The site on this bacterial 4-fold beta flower domain-containing protein poses a mixed chemical problem. It is mostly loop, with basic side chains, small polar groups and hydrophobic residues side by side, so a partner must cover nonpolar surface while compensating the polar groups it takes away from water. The binder here is a helical miniprotein of 77 residues. Its structures are all modelled, and every effect on binding is computed from them rather than measured.

Target sequence: MGLYTKNGRPLQVVNDKIYSKSGKIVGRIKGKNVYGTDGAYVGTIVSERLLYRSTYSGRRSSSFTAGNRMGTSKANRVKSALWGDEPNIPD

Starting binder: MSIEEKVALLRRFTSKNNADIFRYFLRQTGGDPLAAHRAQRQHYLNEMAALKDGGPRRHEFRASESFEAAMRRLLAQ

Predicted structure:
């Protein structure tokens, strides 16, 4: 599955985990939302985008542990026209 | 007119998000504002088509009269 941030930065999706372009853990998918390792909301998946949406920003999930992985060479894409902000990504 | 000057002109009449998308397509089209606008509209339509319902009520791209007027002014130069 190809996933990009609001601003078009590429993300890596491995099972229920999301990693940054450089391979740093971003979070875990729960429903349409993504939660960081500390359980804090990161963003909502809409189509092929991870968008920070303030209506969900207070939601939390359980914490978890994950290592990092290899980076990717995928290029940036155009910024999304969908409503939402750029999520906080480690890169 | 440079790409950034074209973006700055349009930015006065639209959101930062729309202006940023316009900049992207200006770079892709070698500074051609008509081609960039067409590509931006197609990008918007593609994202709308990817939604499964009647579309969200809120998008950052809008074809408003002031946006279209700014685009016409830019193209007239």
């Amino acid at each position: 599955m190809g996933l990009y941030t609001k601003n078009g930065r590429p993300l890596q999706v491995v099972n229920d985990k999301i990693y940054s372009k450089s391979g740093k853990i971003v979070g875990r998918i729960k429903g349409k939302n993504v939660y960081g390792t500390d359980g804090a909301y990161v963003g909502t998946i809409v189509s092929e985008r991870l968008l920070y949406r303030s209506t969900y920003s207070g939601r939390r999930s359980s914490s978890f542990t994950a290592g990092n992985r290899m980076g990717t060479s995928k290029a940036n894409r155009v910024k999304s026209a969908l409503w939402g902000d750029e999520p906080n990504i480690p890169d | 007119m440079s790409i950034e000057e074209k973006v700055a002109l349009l930015r006065r009449f639209t959101s930062k998000n729309n202006a940023d998308i316009f900049r992207y397509f200006l770079r892709q089209t070698g500074g051609d504002p008509l081609a960039a606008h067409r590509a931006q509209r197609q990008h918007y339509l593609n994202e709308m088509a990817a939604l499964k319902d009647g579309g969200p009520r809120r998008h950052e791209f809008r074809a408003s009269e002031s946006f279209e007027a700014a685009m016409r002014r830019l193209l007239a130069q």

Each trial makes one swap in the reference, meaning the best design so far, and only a predicted improvement is carried forward.

## Trial 1: A shorter acid at 47

With p.Glu47Asp, in helix 3, the design is predicted to bind far worse. The binder's Glu47 lies against target Ser80 and hydrogen-bonds to it and to the backbone of Ala81, whereas the aspartate variant has no reliable bound position. Since the charge is unchanged, the missing methylene probably leaves the carboxylate short of its partners.

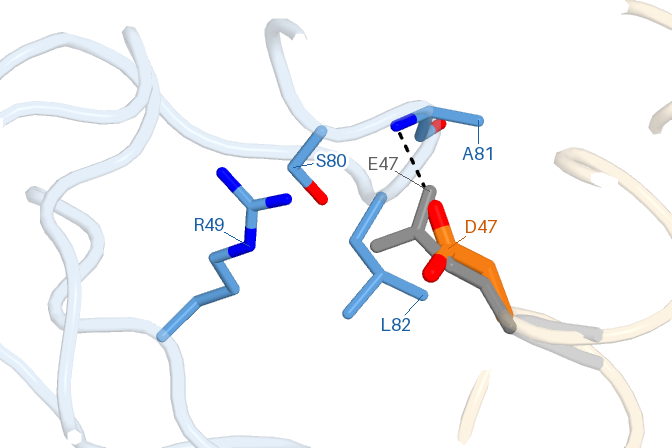
The p.Glu47Asp swap, with the old side chain in gray, the new one in orange, and target Arg49, Ser80, Ala81 and Leu82 in blue. Only one of the repeated predictions is pictured each time, with dashes for its possible hydrogen bonds; the text counts only contacts that most of the models share.

## Trial 2: An indole at 60

In helix 4, p.Glu60Trp leaves predicted binding about the same. A main-chain hydrogen bond to target Ala81 disappears, and the tryptophan finds no lasting partner. The binder's Tyr44 and His59 now meet target Ala81 and Trp83, respectively, which may offset the loss.

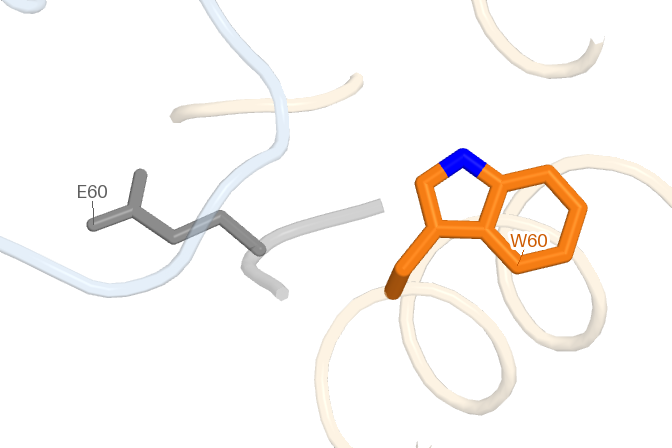
The p.Glu60Trp swap, with the old binder superimposed on the new pose.

## Trial 3: Charge reversal at 20

The helix 2 variant p.Asp20Lys is predicted to bind worse. Asp20 forms a salt bridge with target Lys79, while lysine merely rests against it. A close approach between the binder's Lys16 and that same positive charge also goes away, apparently too little relief to pay for the bridge.

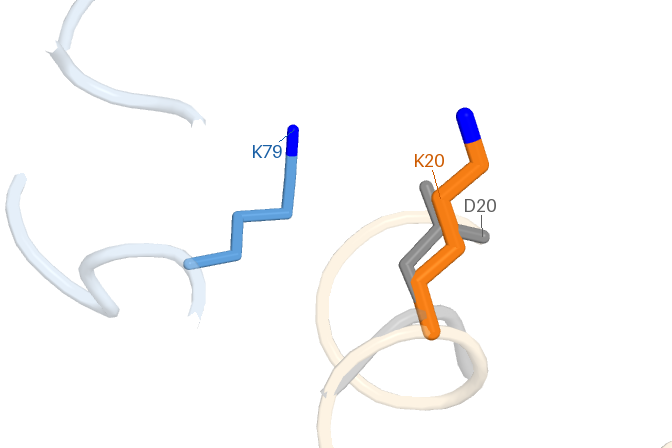
The p.Asp20Lys swap beside target Lys79.

## Trial 4: Isoleucine at 33

The design carrying p.Pro33Ile, in helix 3, is predicted to bind better and becomes the reference. Neither residue keeps up any contact with the target, so local contacts do not explain the gain. A salt bridge does appear between binder Glu60 and target Arg53, perhaps through a small shift of the helices.

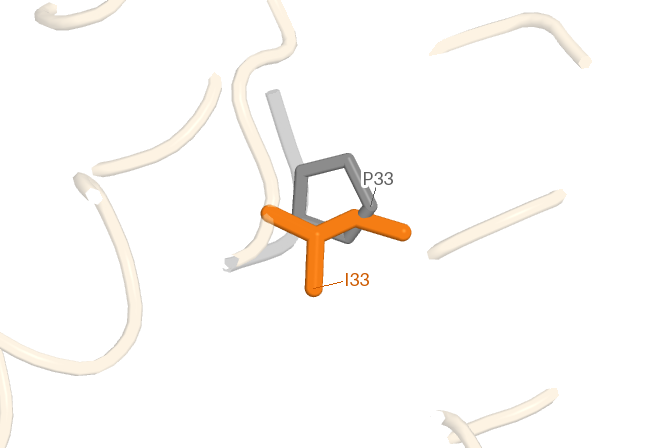
The p.Pro33Ile swap, with no target residue near enough to draw.

## Trial 5: Glycine at 50

After p.Ala50Gly, in helix 3, the binder is predicted to bind far worse. The backbone of Ala50 hydrogen-bonds to target Ser47, but with glycine no convincing complex emerges. Glycine has the same backbone groups, so its flexibility is the likelier cause: it may loosen the helix that presents Glu47.

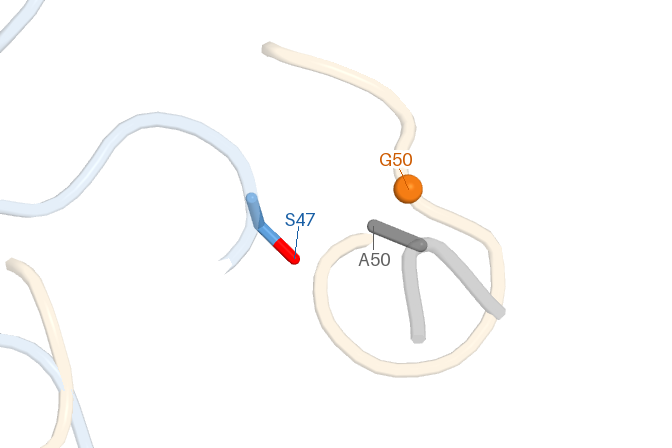
The p.Ala50Gly variant laid onto the earlier pose, near target Ser47.

## Trial 6: A hydroxyl at 50

At the same position, p.Ala50Ser makes little difference to predicted binding. Serine keeps the backbone hydrogen bond to target Ser47 and adds one from its side chain. A hydroxyl gives up water to make such a bond, which could explain the even trade.

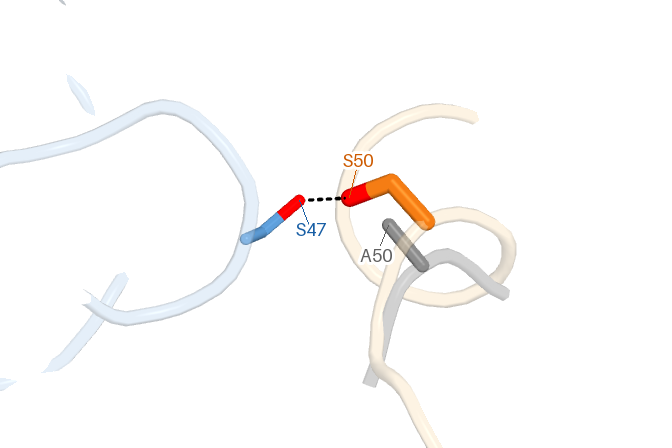
The p.Ala50Ser swap next to target Ser47.

## Trial 7: An acid at 56

With p.Pro56Glu, in helix 4, the design is predicted to bind better. Proline has no persistent partner, whereas glutamate lies along target Val46 and forms a salt bridge with Arg53. Binder Glu60 gives up its own bridge to that arginine and settles against target Ala81, and binder Tyr24 gains contact with target Arg77. Position 56 seems the better place from which to pair with Arg53. Glu56 joins Ile33 in the reference.

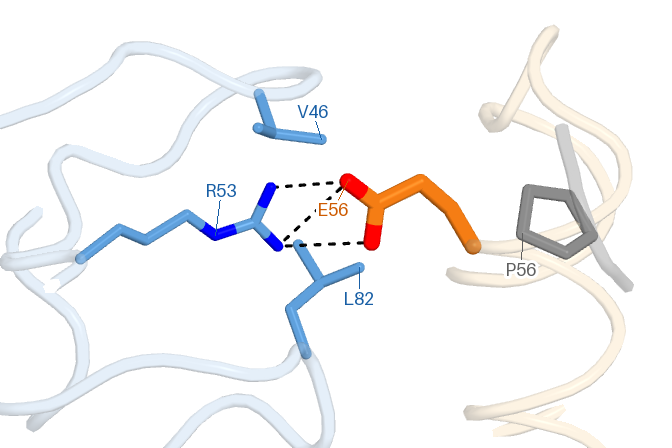
The p.Pro56Glu swap with target Val46, Arg53 and Leu82, the old binder superimposed on the new pose.

## Trial 8: An acid at 21

The p.Ile21Asp variant, altered in helix 2, is predicted to bind far worse. Ile21 nestles against target Val78, Lys79 and Ala81, and with aspartate the binder can no longer be placed with confidence. Burying a carboxylate among these hydrocarbon groups is probably costly, even with a lysine nearby.

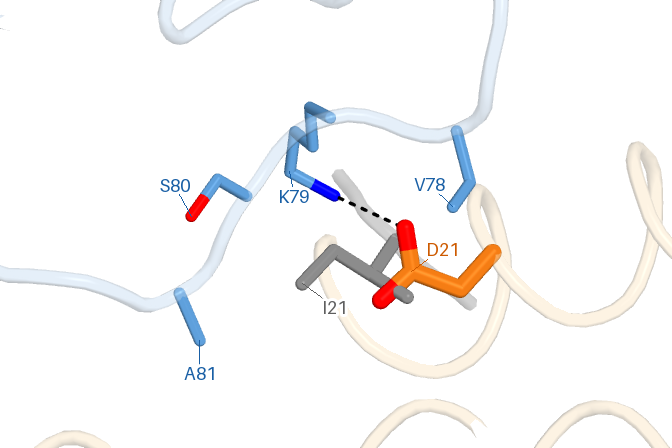
The p.Ile21Asp swap facing target Val78, Lys79, Ser80 and Ala81.

## Trial 9: Lysine at 43

In helix 3, p.His43Lys gives a design that is predicted to bind far worse. The histidine touches target Val78 and hydrogen-bonds to the backbone of Lys79; the lysine variant has no dependable pose. A flexible cation presumably cannot do both jobs of the compact ring, especially beside a basic loop.

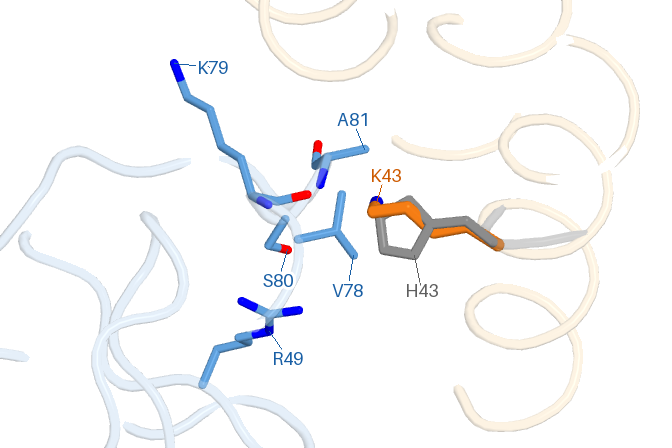
The p.His43Lys variant laid onto the earlier pose, with target Arg49 and Val78 through Ala81.

## Trial 10: Leucine at 56

With p.Glu56Leu, the binder is predicted to bind worse. Leucine meets target Trp83 but gives up the Val46 contact and the Arg53 salt bridge, and binder Glu60 comes away from target Ala81. The new hydrophobic contact appears to be worth less than what it displaces.

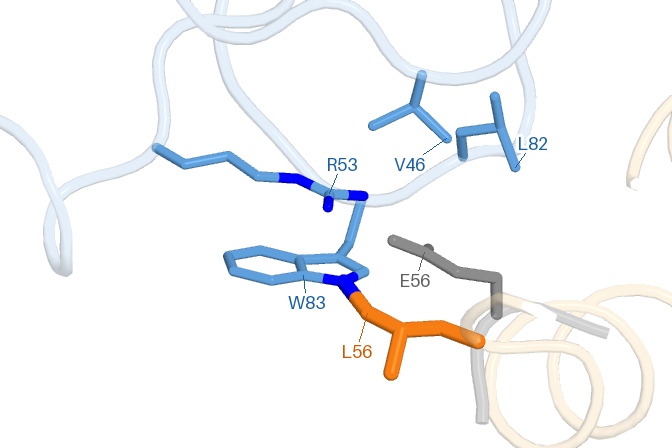
The p.Glu56Leu swap among target Val46, Arg53, Leu82 and Trp83.

## Trial 11: Isoleucine at 47

The p.Glu47Ile variant is predicted to bind far worse. A hydrocarbon side chain cannot reproduce glutamate's hydrogen bonds to target Ser80 and the Ala81 backbone, and the docking becomes uncertain. Together with the aspartate result, this suggests that both polarity and reach matter.

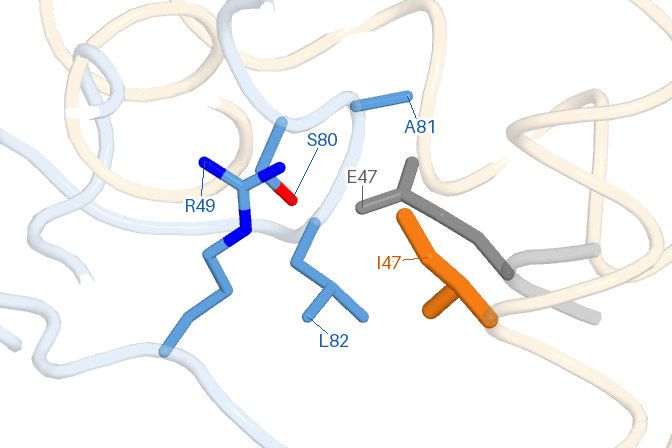
The p.Glu47Ile variant laid onto the earlier pose, with target Arg49, Ser80, Ala81 and Leu82.

## Trial 12: A longer acid at 20

Predicted binding holds steady with p.Asp20Glu. The salt bridge to target Lys79 survives, and binder Lys16 no longer crowds that charge. Set beside the lysine variant, this implies that position 20 cares more about charge than length.

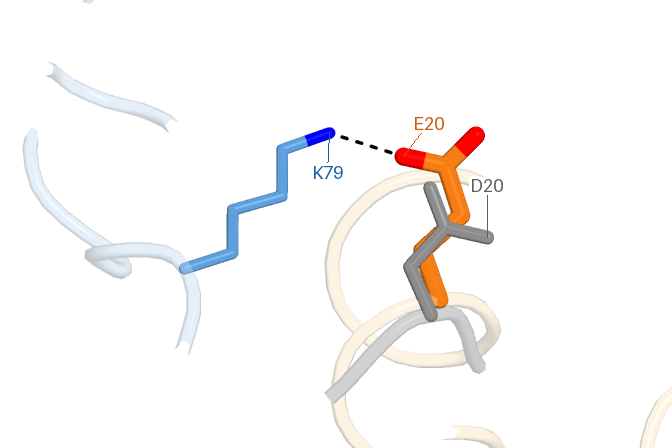
The p.Asp20Glu swap beside target Lys79.

## Trial 13: An acid at 24

The helix 2 swap p.Tyr24Glu is predicted to be roughly neutral. Tyrosine covers target Arg77 and Val78, while glutamate only grazes Val78. Binder Glu47 gains a salt bridge with target Arg49, so either that compensates or the ring contributes little.

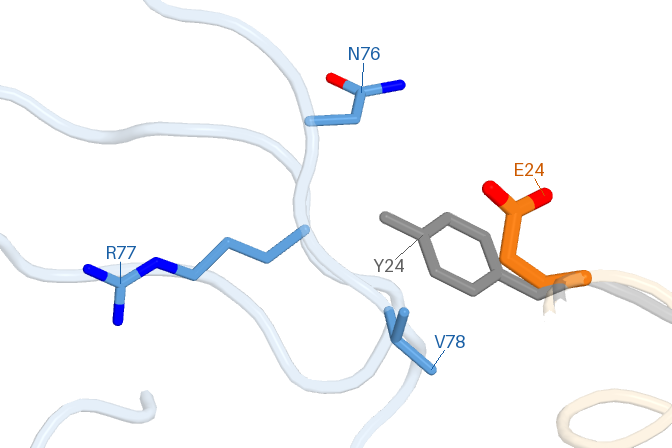
The p.Tyr24Glu swap near target Asn76, Arg77 and Val78.

## Trial 14: A branched chain at 50

With p.Ala50Ile, the design is predicted to bind about as well as before. In the current reference alanine just brushes target Ser47, and isoleucine leans on both Ser47 and Glu48. Extra hydrocarbon against these polar residues seems to earn little.

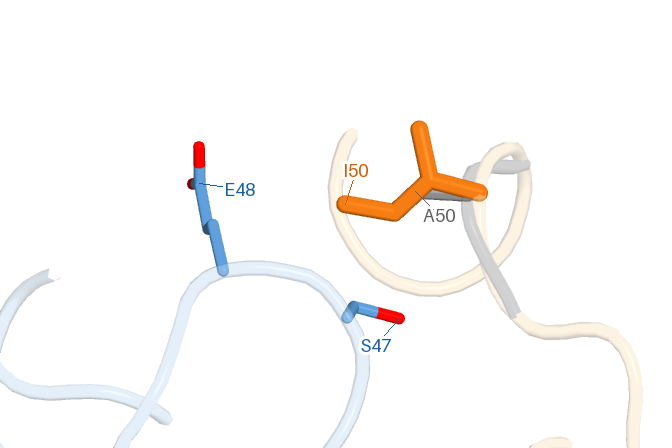
The p.Ala50Ile swap with target Ser47 and Glu48.

## Trial 15: Leucine at 25

In helix 2, p.Phe25Leu brings no clear change in predicted binding. Either side chain sits against target Val78, suggesting that this contact does not depend on an aromatic ring.

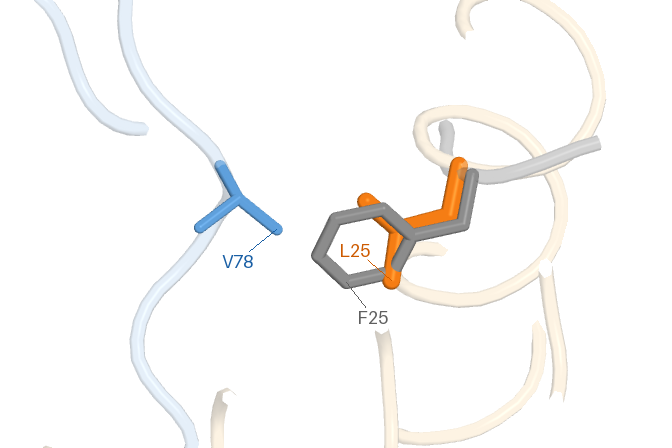
The p.Phe25Leu swap next to target Val78.

## Trial 16: Valine at 60

The p.Glu60Val variant is predicted to bind better. Valine keeps glutamate's contact with target Ala81 and adds Leu82, which the binder's Glu56 and His59 now touch too. A compact hydrophobe probably lets helix 4 close over this nonpolar patch in a way that neither the acid nor bulky tryptophan does. Val60 enters the reference.

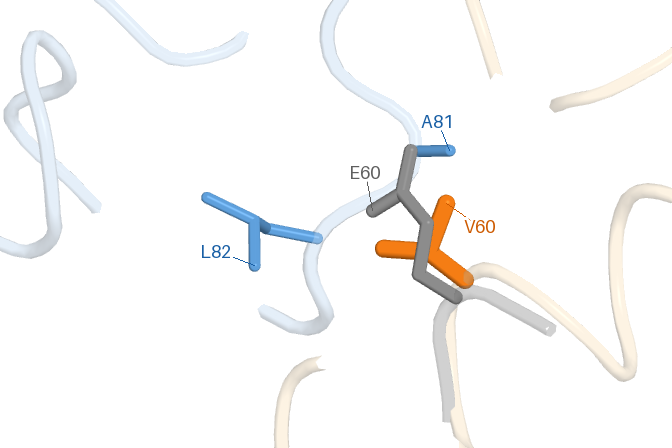
The p.Glu60Val swap facing target Ala81 and Leu82.

## Trial 17: Charge reversal at 47

With p.Glu47Arg, the design is predicted to bind far worse. Arginine abandons target Ser80 and Ala81, hydrogen-bonds to Ser47 instead, and brings its charge close to Arg49. The disruption spreads: binder His43 loses its bond to the target's Lys79 backbone, and binder Glu56 and Val60 both leave target Leu82. Repulsion likely compounds the loss of glutamate's hydrogen bonds.

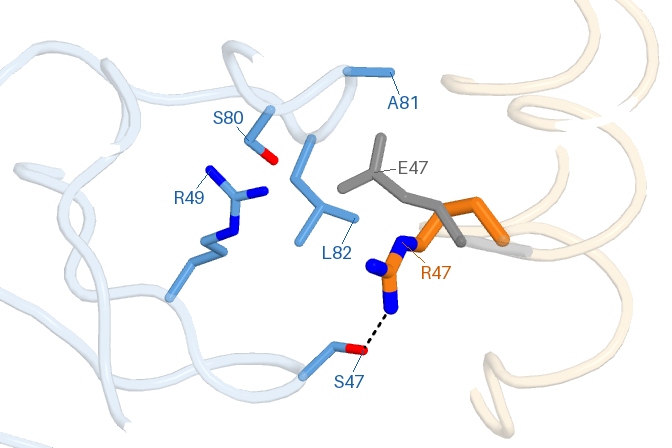
The p.Glu47Arg swap among target Ser47, Arg49, Ser80, Ala81 and Leu82.

## Trial 18: Phenylalanine at 44

Predicted binding is essentially unchanged by p.Tyr44Phe, in helix 3. Both rings rest on target Ala81, so the hydroxyl appears dispensable.

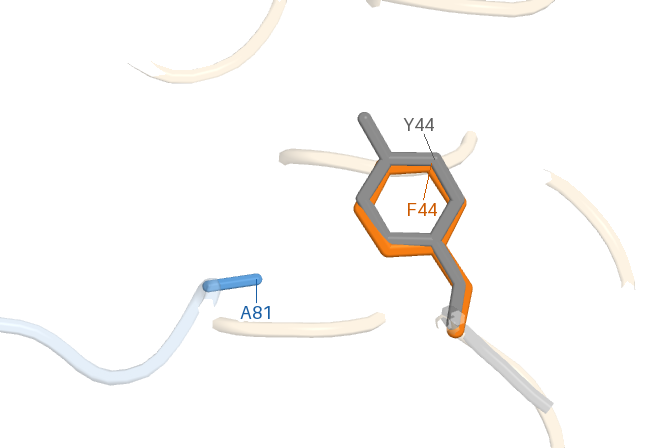
The p.Tyr44Phe swap beside target Ala81.

## Trial 19: An indole at 56

The design carrying p.Glu56Trp is predicted to bind worse. Tryptophan spreads across the target's Val46, Leu51, Arg53, Leu82 and Trp83, but the Arg53 salt bridge is gone and binder Val60 parts from Leu82. As with leucine, nonpolar contact seems a poor substitute for the charge pair.

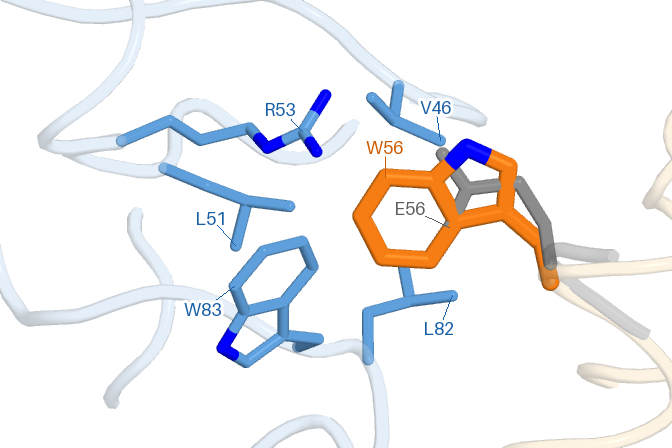
The p.Glu56Trp swap with target Val46, Leu51, Arg53, Leu82 and Trp83.

## The resulting design

The best design overall carries p.Pro33Ile, p.Pro56Glu and p.Glu60Val. It is predicted to bind far better than the start, and its interface is modelled with confidence.

Final binder: MSIEEKVALLRRFTSKNNADIFRYFLRQTGGDILAAHRAQRQHYLNEMAALKDGGERRHVFRASESFEAAMRRLLAQ

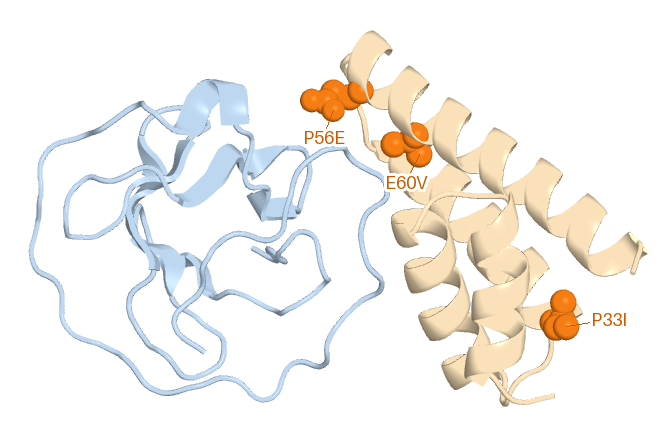
The final complex, with the target in pale blue, the binder in pale orange, and side chains that differ from the start as orange spheres.

## What this target wants

The predictions favor a binder that holds the target loop from Val78 to Leu82 by both its backbone and its side chains. On the binder, that means a hydrophobe such as isoleucine at 21, histidine at 43, and a glutamate at 47 reaching target Ser80 and the Ala81 backbone. Around this core they favor an acid of either length at 20 for target Lys79, glutamate at 56 for target Arg53, and a compact hydrophobe at 60 for target Ala81 and Leu82. Isoleucine is preferred to proline at 33, apparently indirectly.

Binder positions 24, 25 and 44 tolerate the swaps tried, and 50 accepts alanine, serine or isoleucine. The models disfavor glycine at 50, an acid at 21, a basic side chain in place of Asp20 or Glu47, lysine at 43, a shorter or nonpolar residue at 47, and hydrophobic bulk in place of the salt bridge at 56.